# Editing a minibinder against an Rrf2 family regulator

The target is an Rrf2 family transcriptional regulator from Paenibacillus.

Target sequence: MTTPGNQHPSTPKRLGYALQTLILLSRHQDGVCPSCNMAESIESQAALLRRILARLASHGLVEAKEGRDGGYRLAKPPEAITIADVYVAMQVEEPLTRGLIDSTSSGMFGQEMQAVFAGLTEDLERRLLDGLRRQTVADLIRSLECHTRAAR

Starting binder: SEYNAKIFKLIKELNVVMADLYKKIQETKSIKERNKYLVLRMKLKRVVYDMNDKADALDENGEATDENFKKIYLEGKEKVEQAEKDFNQ

Predicted complex (target, then binder):
């Protein structure tokens, strides 16, 4: 553990884990995939992936199947899930955004700058989401299939 | 765990509040009032990010006890209350 600040090891990987779970779910046409099977494929902790799946479910991207064989399936076809949808569901803090806000003091000028930087970070997030909205999970699946064929 | 569920519920409630604040930011013409909404929304977003980051770490590191989730929840609640107090001052 080399965390001198408040950084956590899983934070920068969260969006990537979410995208990989969605791709794995799309490949199981039967629709139900337990979180521990996904944890094996992604080589990540099952408990963390269950937390990620809960966020995806609360944003309508996956559905949990109840019962002793509990699992997950996509709530929408992969072509209807944008990368922006997944980004929003994970609520990931960009390091730039954090740095801008953290640079401001509690004094009068710092409080004014908090509002300025809050506005700036809102604009930056909007621009990021505009870009991420142009790609879907289906696009990632096609890219994966293209690379798999090229490697063969 | 009881407090893991409370964290999830609190985050959902905060997401609703932040969406409402976003609308107020777009509608408000007073620069002073808009800045208050921007700052409050920014503070609440930070609480959500921090609770998520800490809860994720507990699940990843195998430290996912209800006592550890309770600490995250109570700290998050305290920060929300302070942000609202600052806003209403």
């Amino acid at each position: 553990m080399t965390t001198p600040g408040n950084q956590h090891p899983s934070t920068p990987k969260r969006l990537g884990y979410a995208l990989q779970t969605l791709i794995l779910l799309s490949r199981h046409q039967d629709g139900v995939c337990p979180s521990c099977n996904m944890a094996e494929s992604i080589e990540s902790q099952a408990a963390l992936l269950r937390r990620i799946l809960a966020r995806l479910a609360s944003h309508g991207l996956v559905e949990a199947k109840e019962g002793r064989d509990g699992g997950y399936r996509l709530a929408k076809p992969p072509e209807a899930i944008t990368i922006a949808d997944v980004y929003v569901a994970m609520q990931v803090e960009e390091p730039l955004t954090r740095g801008l806000i953290d640079s401001t003091s509690s004094g009068m000028f710092g409080q004014e700058m908090q509002a300025v930087f809050a506005g700036l970070t809102e604009d930056l997030e909007r621009r990021l989401l505009d870009g991420l909205r142009r790609q879907t999970v289906a696009d990632l699946i096609r890219s994966l299939e293209c690379h798999t064929r090229a490697a063969r | 765990s009881e407090y893991n569920a409370k964290i999830f519920k609190l985050i959902k409630e905060l997401n609703v509040v932040m969406a409402d604040l976003y609308k107020k930011i777009q509608e408000t013409k007073s620069i002073k009032e808009r800045n208050k909404y921007l700052v409050l929304r920014m503070k609440l977003k930070r609480v959500v990010y921090d609770m998520n980051d800490k809860a994720d770490a507990l699940d990843e590191n195998g430290e996912a006890t209800d006592e550890n989730f309770k600490k995250i929840y109570l700290e998050g609640k305290e920060k929300v209350e302070q942000a609202e107090k600052d806003f209403n001052q």

Every structure and every effect on binding described here comes from computation rather than experiment.

## Y22→F + R46→S + D53→E + D56→L

This variant scores far below the starting binder, our first baseline. In the baseline, binder R46 forms salt bridges with target E93 and D102, while binder D56 pairs with target R14, R51 and R55. Serine and leucine cannot supply those charges, a plausible cause, but the variant cannot be placed reliably enough to read its contacts.

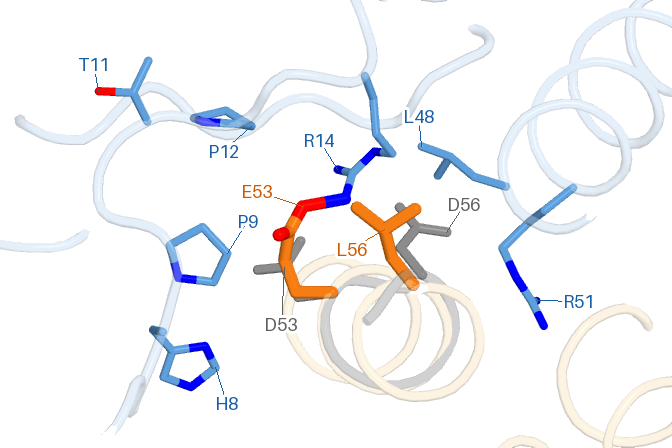
D56→L and D53→E near target R14, L48 and R51, with old side chains in gray, new ones in orange and target residues in blue. Only one of the repeated predictions is pictured each time, with dashes for its possible hydrogen bonds; the text goes by what most predictions agree on, which may be fewer bonds.

## K54→R + D56→T

The pair scores about level with the baseline, which stays. Binder position 54 makes no lasting contact either way. T56 gives up the aspartate's three salt bridges but rests against target R14 and R51, so a small polar residue seems tolerable here.

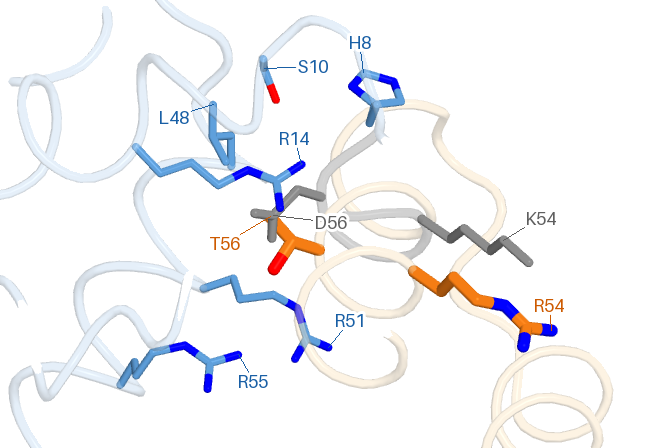
D56→T and K54→R with target R14, L48, R51 and R55.

## D53→S + A55→N

Predicted stability hardly moves, and neither edit is kept. Binder D53 has a hydrogen bond to target T11 and a salt bridge to target R14, whereas serine only grazes R14, suggesting those bonds are dispensable. Binder N55 leans on target R51 as the alanine does.

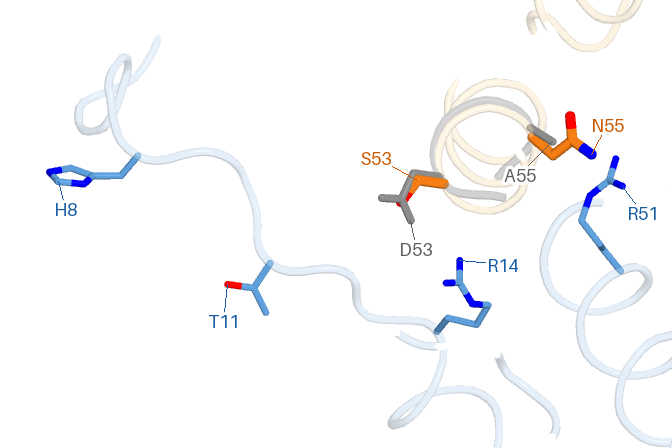
D53→S and A55→N beside target T11, R14 and R51.

## Y49→K + N52→W

These edits are predicted to destabilize the complex. Binder Y49 lies across target Q91, V92 and E93; lysine substitutes backbone hydrogen bonds to the first two. Binder W52 still touches target R55 but lacks the asparagine's hydrogen bond. Binder N15 and V48 also lose target Q91, so the new bonds may not repay the disturbance.

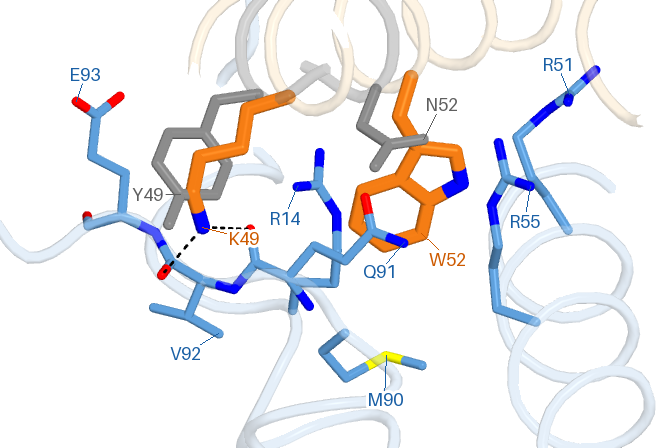
Y49→K and N52→W with target R55, Q91, V92 and E93.

## K54→R + A55→Y + D56→P + D59→N

The variant falls far below the baseline. The binder shifts on the target, and the salt bridges from its D56 and D59 disappear, including both to target R51. Binder Y55 now meets target R55 instead of R51. Proline may also strain the binder's second helix, though no single edit can be blamed.

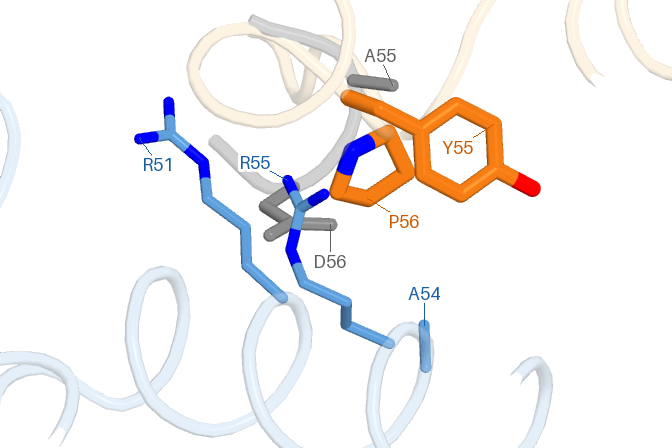
D56→P and A55→Y near target R51, A54 and R55, with the old binder laid onto the new pose.

## K45→A + D53→Y + D56→N + D59→N

A large destabilization is predicted, with no dependable binding arrangement. The edits remove three binder aspartates facing the target's arginines, plus the lysine that pairs with target E122 and E125. Asparagine resembles aspartate in shape but is neutral, so the combined loss of charge pairing is a reasonable suspect.

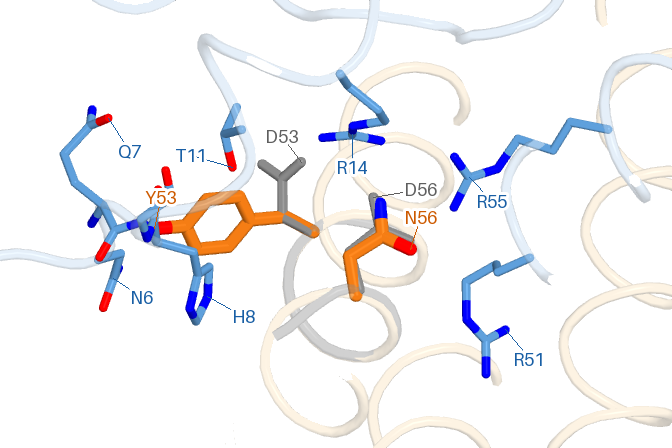
D56→N and D53→Y near target T11, R14, R51 and R55, with the variant laid onto the baseline's pose.

## K45→P + V48→T

This one scores much like the baseline and is not adopted. Binder P45 drops the salt bridges to target E122 and E125, and T48 only brushes target Q91, where valine sits snugly. The contacts do not explain why these losses, and a proline within a helix, cost so little.

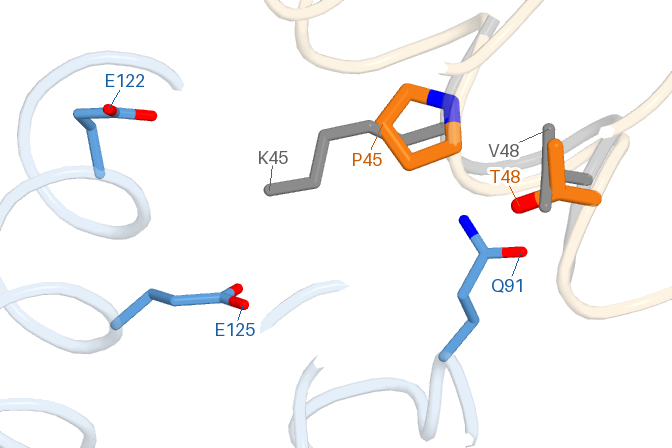
K45→P and V48→T with target Q91, E122 and E125.

## N4→D + M42→E

Together these are predicted to stabilize the complex, and the variant becomes the baseline. In the binder's first helix, D4 turns a hydrogen bond with target R51 into a salt bridge. In the second, E42 lies against target A118 and T121, where methionine touched I101, Q114 and A118.

Target E122 trades its salt bridges with binder R41 and K45 for a hydrogen bond with binder Y22. The new charge pair at R51 is an appealing explanation, but neither edit is tested alone.

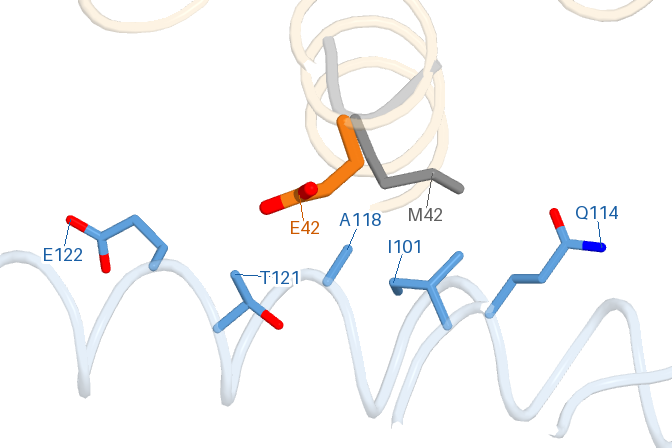
M42→E among target I101, Q114, A118, T121 and E122.

## Y22→D + A55→I + D56→E + D59→F

The set scores below the new baseline. Binder D22 loses the tyrosine's hold on target E122. The longer binder E56 reaches the backbone of target K13 and R14 but keeps only the R14 salt bridge. Binder F59 covers target A47, L48 and R51 without pairing with the arginine's charge. The added contact apparently cannot offset the losses.

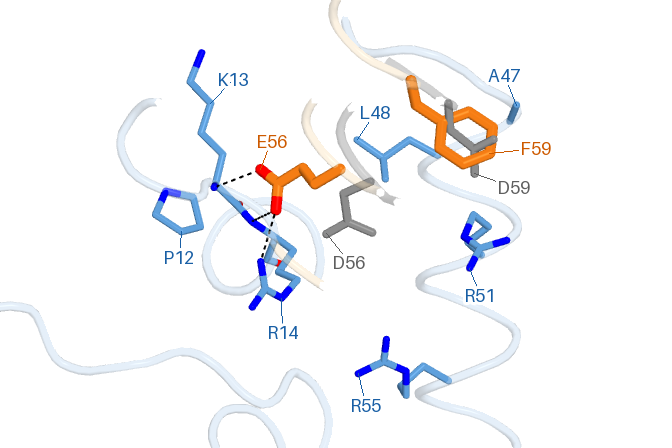
D56→E and D59→F with target K13, R14, L48, R51 and R55.

## K9→S + V17→S

The score is essentially unchanged, so the baseline stands. Neither position in the binder's first helix engages the target, before or after. Binder D56 loses its salt bridge to target R51 at no evident cost.

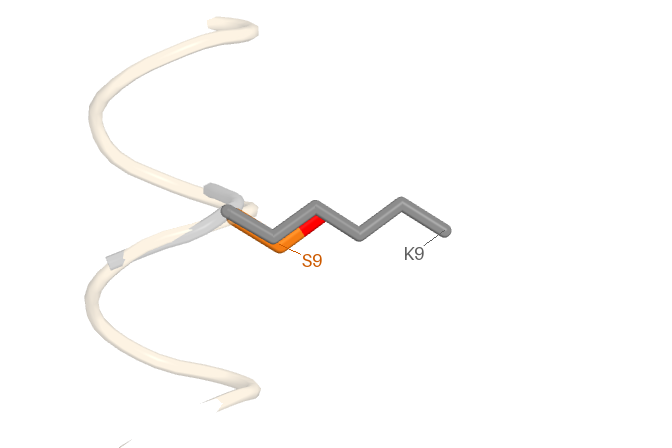
K9→S, with no target residue close enough to draw.

## E42→H + R46→S

Here the prediction is a less stable complex. Binder H42 touches target I101 instead of A118 and T121, and Y22 loses its hydrogen bond to target E122. Binder S46 makes no sustained contact, probably because it is too short and lacks the charge to link target E93 and D102.

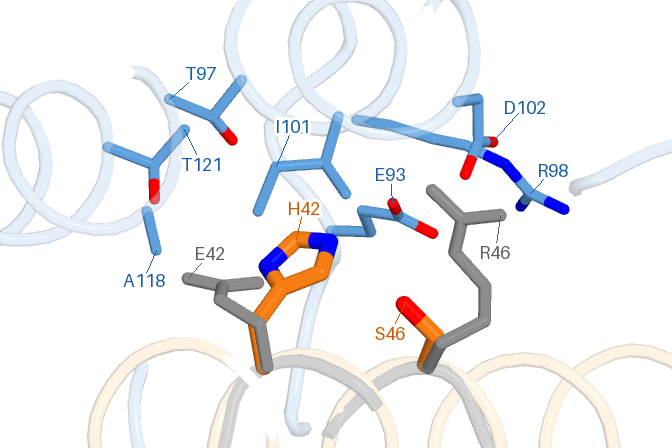
E42→H and R46→S with target E93, I101, D102, A118 and T121.

## R46→Y + D59→E

This pair also scores below the baseline. Binder Y46 rests on target E93 but replaces neither of the arginine's salt bridges. Binder E59 keeps its charge yet merely touches target R51, losing the salt bridge and the contacts with target A47 and L48. Side-chain length may matter at 59 as well as charge.

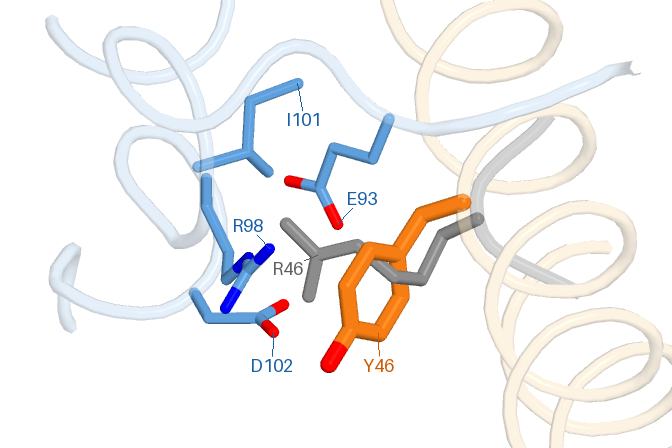
R46→Y beside target E93, R98, I101 and D102.

## D4→K + D56→K

The two reversals are predicted to destabilize the complex severely, leaving its geometry uncertain. Both binder aspartates pair with target R51 in the baseline, and D56 also serves target R14 and R55. Lysines would bring positive charge to an already positive patch, making repulsion the likely reason.

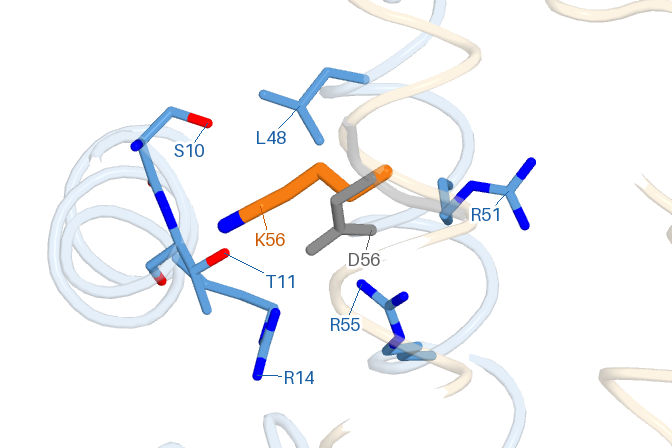
D56→K near target R14, R51 and R55, with the variant laid onto the baseline's pose.

## F8→R + M18→Y + R41→M + R46→Q

This combination scores well below the baseline, a large drop. Binder R8 loses the ring's fit against target A54 and S58, and neutral Q46 only skims target E93 and D102. Binder positions 18 and 41 give up marginal contacts, so the changes at 8 and 46 look more consequential.

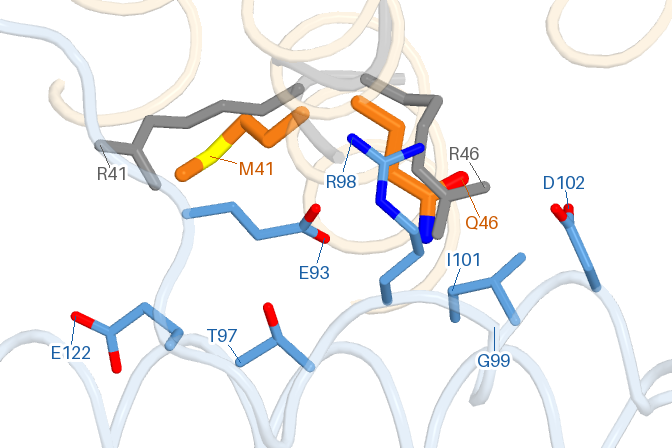
R46→Q and R41→M with target E93, R98, D102 and E122.

## K9→S + K24→E + K29→E + V47→A

The variant scores above the baseline and replaces it, with all four edits carried forward. None of these binder positions holds a steady target contact, and D56 loses its bridge to target R51, so contacts do not explain the gain. The binder becomes more negative, which might suit the target's arginine-rich patch. K9→S brought no gain alongside V17→S, hinting that the other edits matter more.

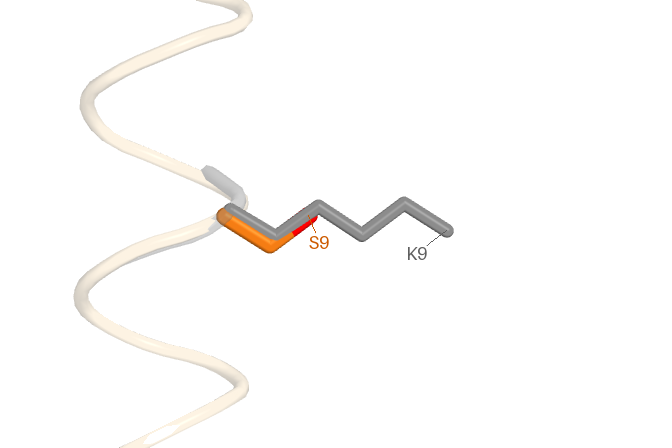
K9→S, with no target residue within drawing range.

## D4→G + F8→Y + E42→Q + D56→V

Predicted stability drops sharply from the new baseline. Binder G4 loses target R51, Y8 leaves target A54 and S58, and V56 cannot form the salt bridges to target R14 and R55. Binder Q42 moves to target I101. Although binder R41 and K45 pair with target E122 again, that seemingly cannot compensate.

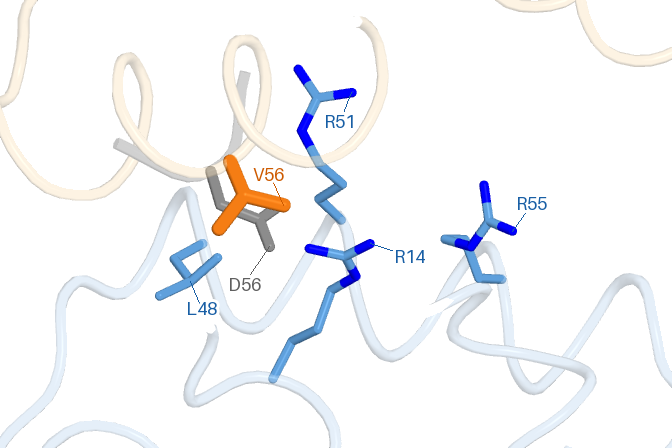
D56→V facing target R14, L48, R51 and R55.

## A55→V + D59→I

These edits put the score far below the baseline. Binder V55 and I59 both touch target R51, but the salt bridge from 59 is gone, and binder F8 slips off target S58. Branched hydrophobic side chains may crowd the arginine while leaving its charge less satisfied.

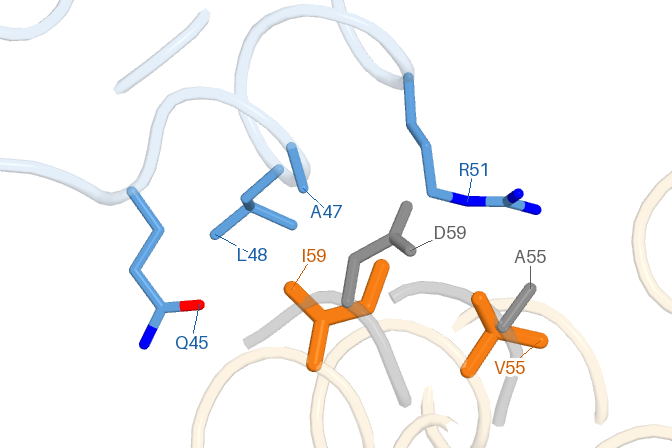
D59→I and A55→V with target A47, L48 and R51.

## D53→W + A55→W

The two tryptophans are predicted to destabilize the complex greatly. Binder W53 exchanges the salt bridge with target R14 for contact with target H8, while W55 stays against target R51. Binder F8 loses target A54 and S58. Since serine and asparagine were tolerated at these positions, bulk is a likelier problem than lost charge.

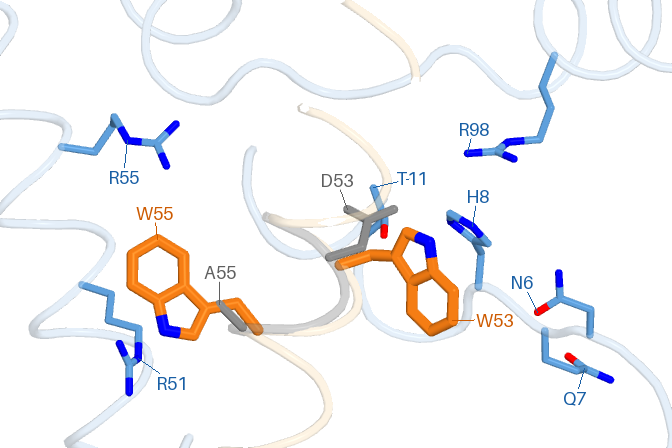
D53→W and A55→W near target H8, T11, R51 and R55.

## The resulting design and what the target wants

The best design carries N4→D + K9→S + K24→E + K29→E + M42→E + V47→A. It scores far above the starting binder, and its modelled interface is confident.

Final binder: SEYDAKIFSLIKELNVVMADLYKEIQETESIKERNKYLVLREKLKRAVYDMNDKADALDENGEATDENFKKIYLEGKEKVEQAEKDFNQ

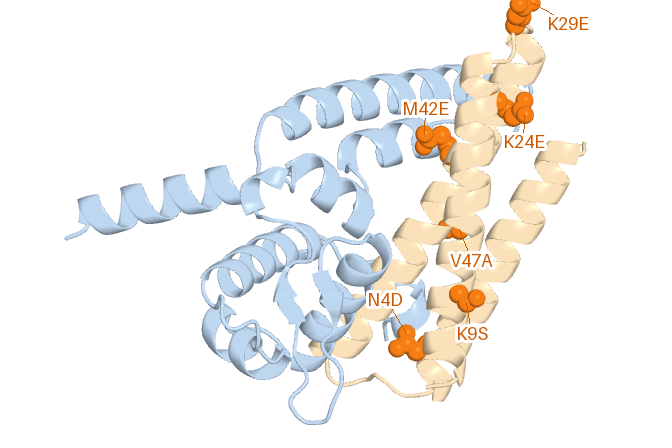
The whole final complex, with the target in pale blue, the binder in pale orange and side chains that differ from the start as orange spheres.

The predictions favor an acidic binder face opposite target R14, R51 and R55, built from aspartates at 4, 56 and 59. Every variant replacing D59 scores lower, even with glutamate. Among replacements at 56, only threonine holds level. Binder positions 53 and 55 do best staying small.

Farther along, the predictions favor binder R46 between target E93 and D102; no variant without it matches its baseline. They also support keeping binder F8 against target A54 and S58, Y49 over target Q91 to E93, N52 at target R55, Y22 at target E122, and E42 by target A118 and T121.

Avoid positive or bulky hydrophobic side chains at the target's arginine patch, and avoid removing several charge pairs at once. Because every variant combines edits, these preferences for individual positions remain inferences.